The target is an HTH marR-type domain-containing protein from Acinetobacter.

Target sequence: MRCARMFSDEVNTILLPYQLNYSLWQVMFVIQEKQGCTSIEIAEYLNVSKPSIAKRTQILAQLNIVSQVQTEDRRQKKLVLSPSGQKMYLQCAAEIDQFEQQLIQHLNQQEILRSVQVLHQISNALEASKAGTNHE

Starting antibody Fv, with heavy (HC) and light (LC) chains each numbered sequentially: VH: EVQLVQSGAEVKKPGESLKISCKGSGYTSTVLIIGWVRQMPGKGLEWMGDIVVDASPAYYSEKFKVQVTISADKSISTAYLQWSSLKASDTAMYYCARILISLGMSLAYWGQGTLVTVSS VL: DIVMTQTPLSLSVTPGQPASISCRSSQSLDVEVFASRLHWYLQKPGQSPQLLIYEVSKRFEGVPDRFSGSGSGTDFTLKISRVEAEDVGVYYCMQTLTDQYTFGQGTKVEIK

Folding the sequences together gives this model.
């Protein structure tokens, strides 16, 4: 928990000149990784409430970083990065990647891979526990 | 120090093709974004479009989207502006400029300009 | 597209006197608590444009402190506290809030 908070604080410092913060960046990241997605998909991916995602996407729309496209279904609206959002993503991703590389440059790569594997296993266990304690 | 050097002036006839260049150097950012600005004789400035030189697609003003092609060669840090068939109305000064996202997408550094003259 | 309208289009100033240039956008450029993407450029005679002010009020490197910018919403102002001979040229405002970047039509500043 403390490591994640400290990481987000450093990323906020990187994002400040671009008028962004880590919370807004997370939404941009999910939209980029999925090559467009709905706000429900973002909320599920980030494990954050739908109202929180709605607020973040509103801010990103005002900044002209995200836009909506109508899907063929018409009942679903897909969020995509606008041209400005795409340029901003490339710049910020490059700076965040550089920060991450500096952070891990002295760490053993095999231990990093093992740690990622363990975190995935913990996440899967938490998801399975949530499904197993179903409420109807 | 950031520098943008444009190709030299061009005198062309209607219907001819043209490709002008803008080479960037001295930049320290991880991303190079070059925009193109037109200035018709005695007129103001018009943003035409831009490109991330590291092989992102070009972004266009709706006014110019069909009229020109913006491209880049990242191996030489160079952006291009090209016409397949010039018109007399394309006579103008063309500037390239570096867009800085950290400065609100402003055009922070400018090339010297390329004068394009299209006449019969 | 956001239309940027400058006034005046031409300005004659006695050296040492202040000058003020207005730029009005057809839509609000406000973005919550963040600085608006409204910028100012100077094109001196026979030269390429140069950035003066970015994000309303921030001076670009090397720009003298006699230049200042202000405004919000749809109304923005560039002020020169004491005009010097080297300040002659055409001043442009520009918005980069939308994907269609637009300039004002320019304000020519001359010395009387």
């Amino acid at each position: 928990m403390r490591c994640a908070r400290m990481f987000s604080d450093e990323v906020n410092t990187i994002l400040l000149p671009y008028q962004l913060n880590y919370s807004l960046w997370q939404v941009m990241f999910v939209i980029q990784e999925k090559q467009g997605c709905t706000s429900i998909e973002i909320a599920e991916y980030l494990n954050v409430s739908k109202p929180s995602i709605a607020k973040r996407t509103q801010i990103l729309a005002q900044l002209n970083i995200v836009s909506q496209v109508q899907t063929e279904d018409r009942r679903q609206k897909k969020l995509v990065l606008s041209p400005s959002g795409q340029k901003m993503y490339l710049q910020c991703a490059a700076e965040i990647d550089q920060f991450e590389q500096q952070l891990i440059q002295h760490l053993n790569q095999q231990e990093i891979l093992r740690s990622v594997q363990v975190l995935h296993q913990i996440s899967n266990a938490l998801e399975a526990s949530k499904a197993g304690t179903n409420h109807e | 120090e950031v520098q943008l050097v444009q190709s030299g002036a061009e005198v062309k006839k209607p219907g001819e093709s043209l490709k002008i260049s803008c080479k960037g150097s001295g930049y320290t950012s991880t991303v190079l974004i070059i925009g193109w600005v037109r200035q018709m004789p005695g007129k103001g400035l018009e943003w035409m479009g831009d490109i991330v030189v590291d092989a992102s697609p070009a972004y266009y003003s709706e006014k110019f989207k069909v009229q020109v092609t913006i491209s880049a060669d990242k191996s030489i840090s160079t952006a291009y502006l090209q016409w397949s068939s010039l018109k007399a109305s394309d006579t103008a000064m063309y500037y390239c400029a570096r867009i800085l996202i950290s400065l609100g997408m402003s055009l922070a550094y400018w090339g010297q300009g390329t004068l394009v003259t299209v006449s019969s | 597209d956001i239309v940027m309208t400058q006034t005046p289009l031409s300005l004659s100033v006695t050296p040492g006197q202040p000058a003020s240039i207005s730029c009005r956008s057809s839509q609000s450029l406000d973005v919550e608590v963040f600085a608006s993407r409204l910028h100012w450029y100077l094109q001196k005679p026979g030269q390429s444009p140069q950035l003066l002010i970015y994000e309303v009020s921030k001076r670009f490197e090397g720009v003298p402190d006699r230049f200042s910018g202000s405004g919000s919403g749809t109304d923005f102002t560039l002020k020169i506290s004491r005009v010097e001979a080297e300040d002659v040229g055409v001043y442009y405002c520009m918005q980069t809030l939308t994907d269609q970047y637009t300039f004002g039509q320019g304000t020519k500043v001359e010395i009387k």

All structures here are computer models, and the effects on binding are predicted from them rather than measured.

Q: What does LC E55L, in CDR-L2, do to the starting design?

A: The predicted effect is neutral. The glutamate hydrogen-bonds to target Q19, which leucine only grazes. The hydrogen bonds from LC R37 and LC Y101 also disappear, while new packing against target I59 and L90 may compensate. The starting design remains the incumbent.

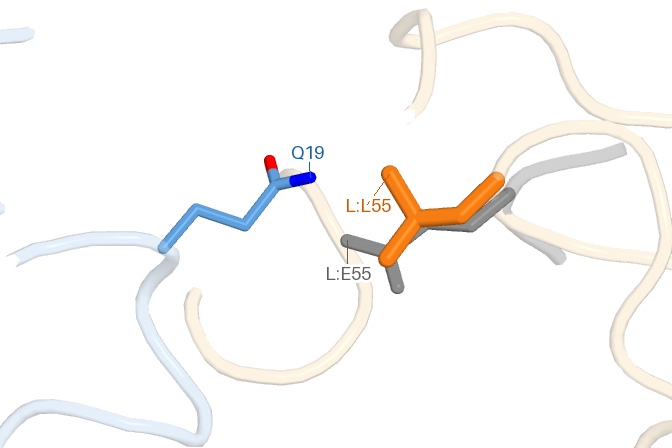
LC E55L beside target Q19, with the old side chain gray, the new one orange and the target's residues blue. In every panel, a dashed line is a polar contact in that particular model; the text counts only contacts that most of the models share.

Q: How does HC D50W/S102F with LC R37V fare?

A: The predicted effect is strongly negative. In the incumbent, HC D50 forms a salt bridge with target K87, HC S102 rests against target Y18, and LC R37 hydrogen-bonds to the backbone of target L63. The mutant cannot be placed reliably on the target, and no single mutation can be blamed.

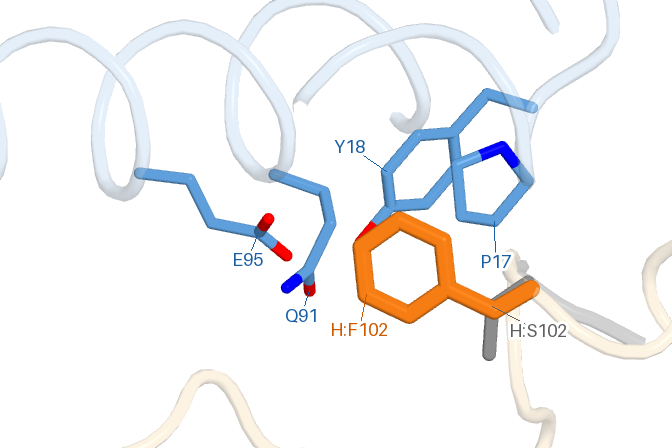
HC S102F, laid onto the incumbent's pose, near target P17, Y18, Q91 and E95.

Q: What about HC I101P, in CDR-H3?

A: It has a large positive predicted effect and becomes the incumbent. Proline keeps isoleucine's contacts with target Y18, M88 and Q91 but gives up K87. HC Y59 and LC Y101 lose contacts too, so the contacts do not explain the gain. Perhaps proline's ring, which restricts the backbone, holds the loop in a suitable shape.

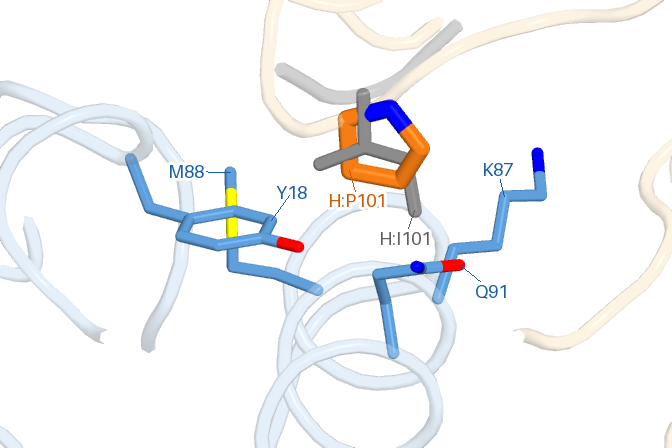
HC I101P with target Y18, K87, M88 and Q91.

Q: Suppose HC Y59L/P101V is combined with LC E32H?

A: The predicted effect is sharply negative. HC L59 still meets target P83, and HC V101 touches the same residues isoleucine did, including target K87. LC H32 loosens the glutamate's contact with target Q62. The result fits a role for proline's rigidity, although the other mutations could contribute.

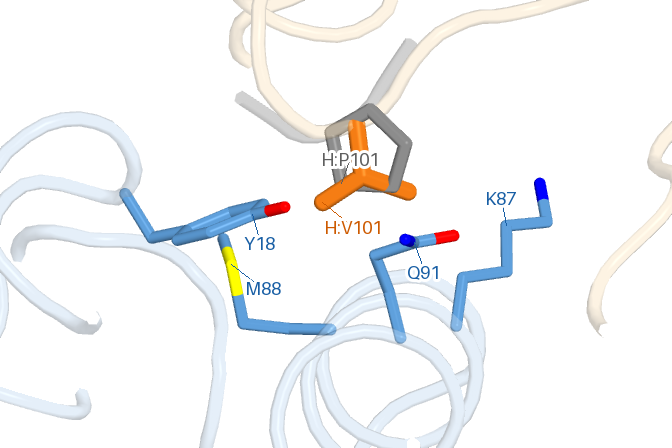
HC P101V among target Y18, K87, M88 and Q91.

Q: What comes of HC A55K, in CDR-H2?

A: The predicted effect is negligible. Alanine hardly reaches target L90, whereas the longer lysine lies against it, and HC Y59 regains contact with target Q86 and K87. Extra contacts need not improve a design, and alanine stays.

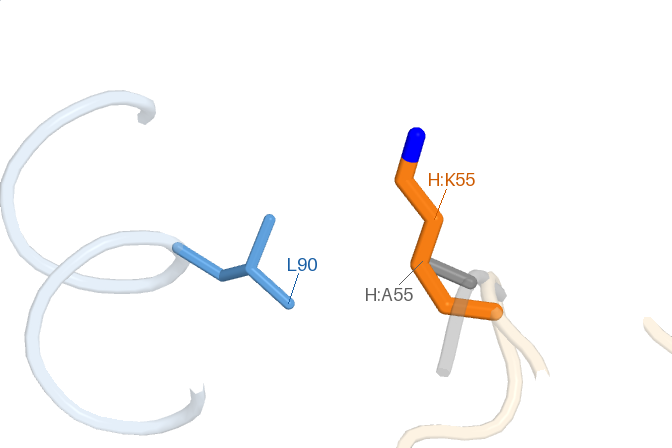
HC A55K beside target L90.

Q: And HC I33W, in CDR-H1?

A: Here the predicted effect is strongly negative. Isoleucine sits against target K87, the salt-bridge partner of HC D50. With tryptophan, no dependable arrangement of the complex emerges, suggesting that the bulky indole does not fit beside this lysine.

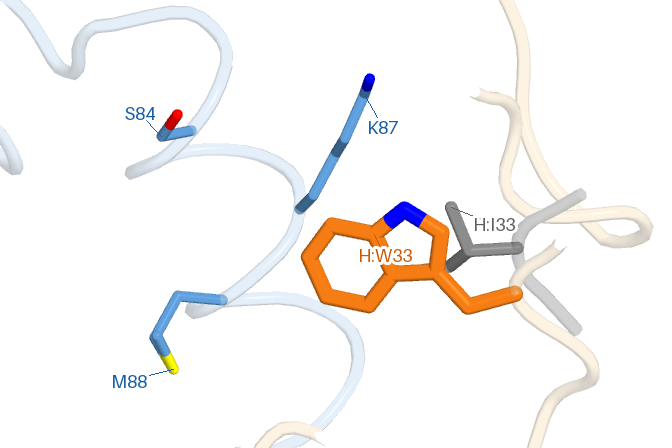
HC I33W near target S84, K87 and M88.

Q: How does LC R37W, in CDR-L1, compare with the incumbent?

A: Its predicted effect is negative. Arginine donates a hydrogen bond to the backbone of target L63, while tryptophan merely brushes target L63 and M88. Nearby, LC F34 loses its packing against target I59 and L63, and LC A35 its backbone hydrogen bond to target Q19. Arginine may help seat this stretch of the loop.

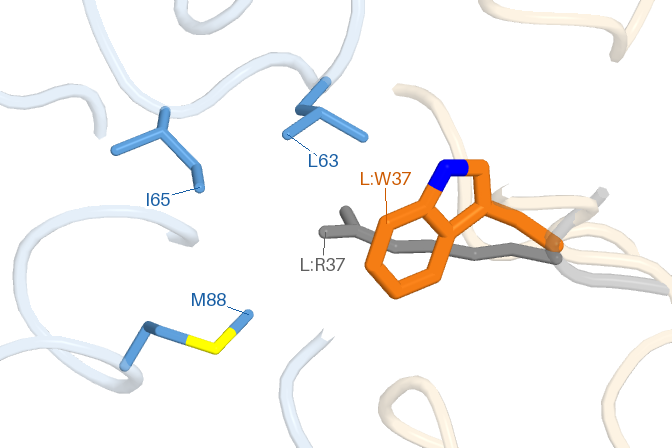
LC R37W with target L63, I65 and M88.

Q: What follows from HC I33S with LC E32D/T98I?

A: A negative predicted effect. The shorter HC S33 and LC D32 scarcely reach target K87 and Q62, respectively, where their predecessors packed. LC position 98 stays marginal to target N64, and LC Y101 gains a hydrogen bond to target S84. Lost reach is a plausible cause, though these mutations are not separated.

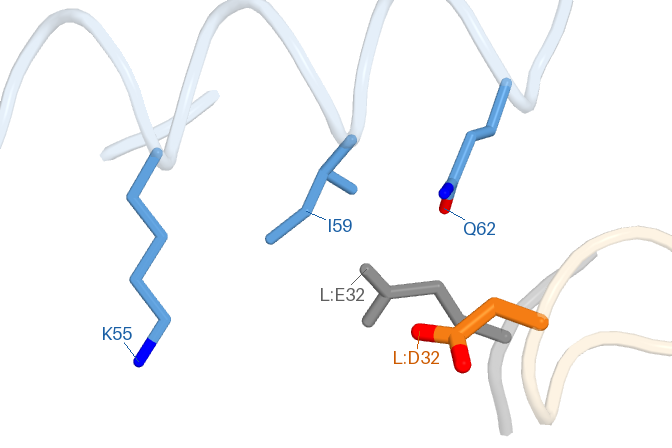
LC E32D near target K55, I59 and Q62.

Q: Where does HC S29H with LC A35N/R37I land?

A: The predicted effect is negative. HC S29's hydrogen bond to target Q98 goes, as does LC R37's to target L63. LC N35 keeps the bond to target Q19, a backbone interaction that need not depend on the side chain. Contacts shift both ways elsewhere, but the lost hydrogen bonds may outweigh the gains.

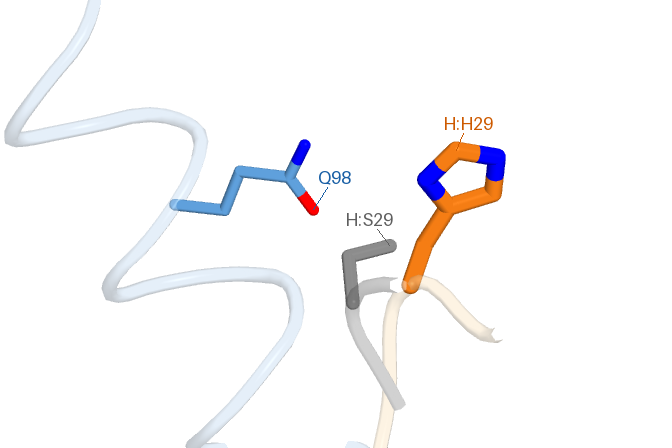
HC S29H beside target Q98.

Q: What does HC T30L, in CDR-H1, do?

A: It has essentially no predicted effect. Threonine packs against target Q91, while leucine only skims target Q91 and E95. That contact seems dispensable, and the incumbent stands.

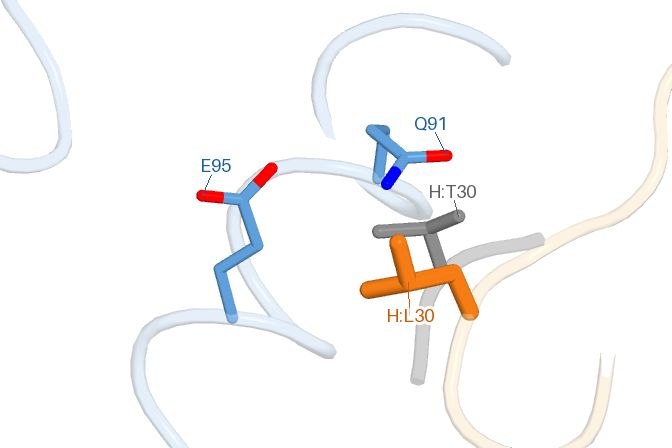
HC T30L with target Q91 and E95.

Q: How about HC M105L, in CDR-H3?

A: The predicted effect is positive, and the mutation is carried forward. Leucine retains methionine's contacts with target S84 and M88 and adds K87. HC Y59 recovers target Q86 and K87, and LC Y101 hydrogen-bonds to target S84. A branched, less flexible hydrophobic side chain may fit this helix face more snugly.

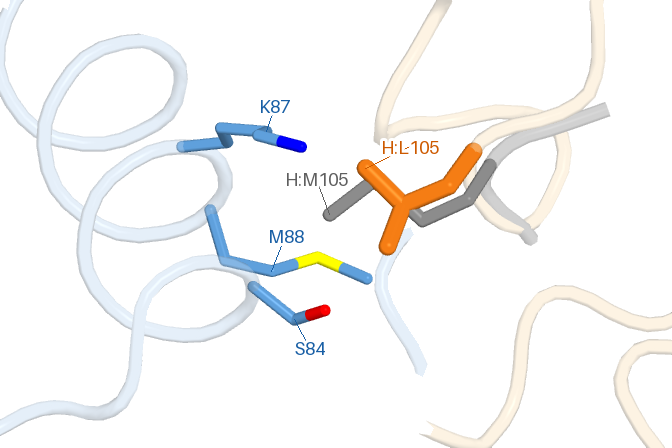
HC M105L with target S84, K87 and M88.

Q: With HC L105 in place, what does HC A55K do?

A: The predicted effect is neutral. This time lysine, like alanine, makes only glancing contact with target L90, and it is not kept.

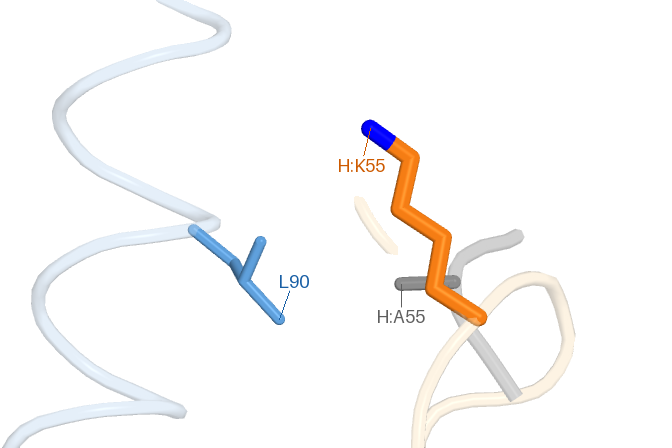
HC A55K near target L90.

Q: What happens with HC V31N and LC V31F/R37V?

A: This mutant has a large negative predicted effect. HC N31 loses valine's close contact with target Q91. LC F31 spreads from target L63 onto Q62, which LC E32 lets go, and valine at LC 37 cannot supply arginine's hydrogen bond. That loss echoes earlier mutants, but it is not isolated here.

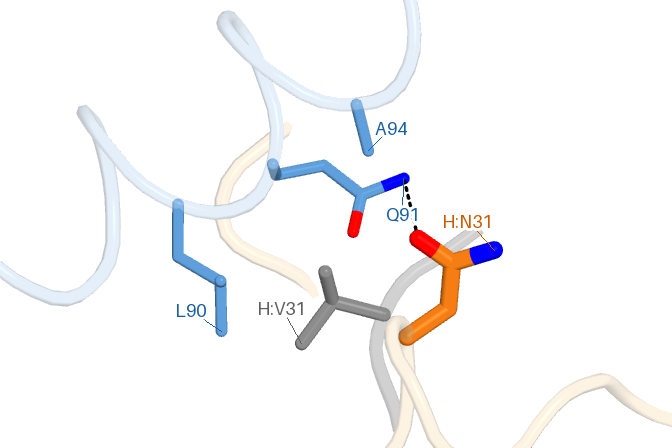
HC V31N near target L90, Q91 and A94.

Q: And HC S102L with LC E32N/D99I?

A: The predicted effect is heavily negative. In the incumbent, HC S102 meets target Y18, LC E32 meets target Q62, and LC D99 hydrogen-bonds to target N64 and S84 while touching P83. The mutant's placement is too uncertain to read. Isoleucine's side chain cannot make those bonds and leucine might crowd target Y18, but either explanation is conjecture.

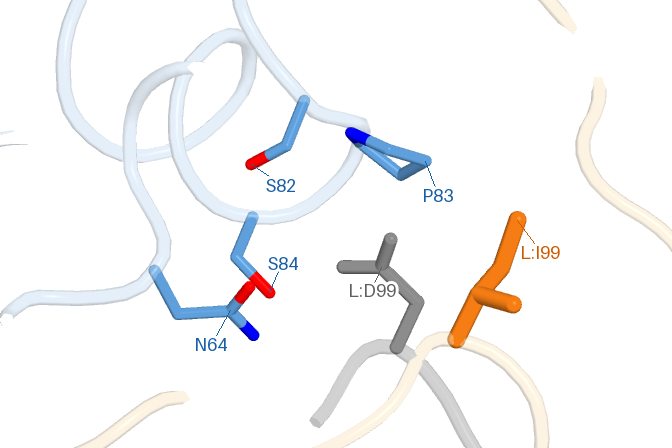
LC D99I with target N64, S82, P83 and S84.

Q: What does HC T30L do on the present incumbent?

A: Its predicted effect is negligible. Threonine now has no stable target contact, and leucine reaches target A94. That small hydrophobic contact appears insufficient alone, so threonine stays.

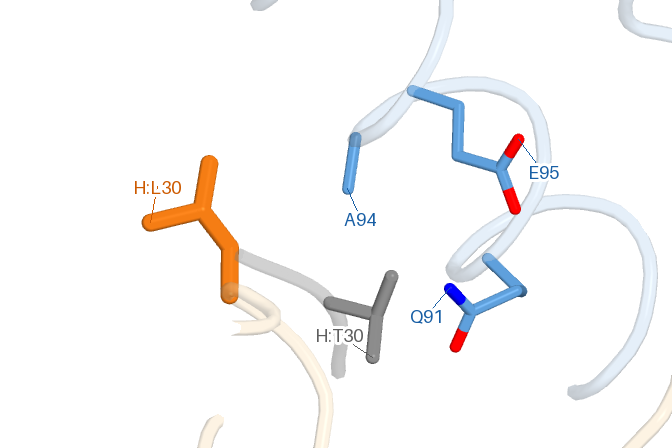
HC T30L near target Q91, A94 and E95.

Q: What if HC T30L/A55K is joined by LC V33G?

A: The predicted effect is positive, giving a new incumbent. HC L30 packs against target A94 and Q98, and HC K55 against target L90, where the old residues made little contact. Neither valine nor glycine at LC 33 holds the target, but LC V31 replaces LC E32 against target Q62, and LC L97 gains target L63. Glycine may let CDR-L1 settle differently. Both HC mutations are neutral singly and the glycine is never tested alone, so the gain could come from it or from the combination.

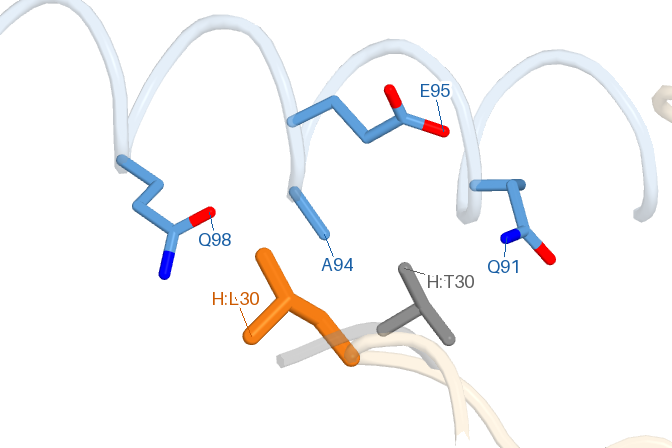
HC T30L with target Q91, A94, E95 and Q98.

This mutant is the best overall, carrying HC T30L/A55K/I101P/M105L and LC V33G, with a strongly positive predicted effect relative to the start.

Final sequence: VH: EVQLVQSGAEVKKPGESLKISCKGSGYTSLVLIIGWVRQMPGKGLEWMGDIVVDKSPAYYSEKFKVQVTISADKSISTAYLQWSSLKASDTAMYYCARILPSLGLSLAYWGQGTLVTVSS VL: DIVMTQTPLSLSVTPGQPASISCRSSQSLDVEGFASRLHWYLQKPGQSPQLLIYEVSKRFEGVPDRFSGSGSGTDFTLKISRVEAEDVGVYYCMQTLTDQYTFGQGTKVEIK

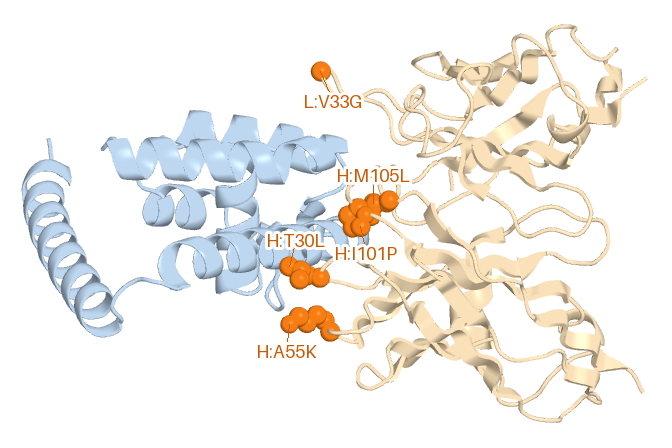
The whole final complex, with the target pale blue, the binder pale orange and side chains that differ from the start as orange spheres.

What, then, does this target want? The predictions favor compact, nonpolar CDR-H3 residues: proline at HC 101 against target Y18, M88 and Q91, and leucine at HC 105 against target S84 and K87. These are the two gains shown by single mutations. Around target K87, the favored designs keep aliphatic HC I33, acidic HC D50 and aromatic HC Y59, suiting both the lysine's hydrocarbon stem and its charge.

On the light chain, the predictions favor arginine at LC 37, bonded to the backbone of target L63, with LC V31 and F34 packing nearby. Every mutant that replaces this arginine fares worse. Polar LC D99, facing target N64 and S84, and small HC S102, facing target Y18, also look worth keeping, though that evidence comes only from combined mutations.

Longer side chains at HC 30 and 55 are tolerated, with a predicted gain only when combined with glycine at LC 33. The models argue against tryptophan at HC 33 or LC 37, and against sets of mutations that shorten packing side chains or strip out the charged anchors at HC 50, LC 37 and LC 99.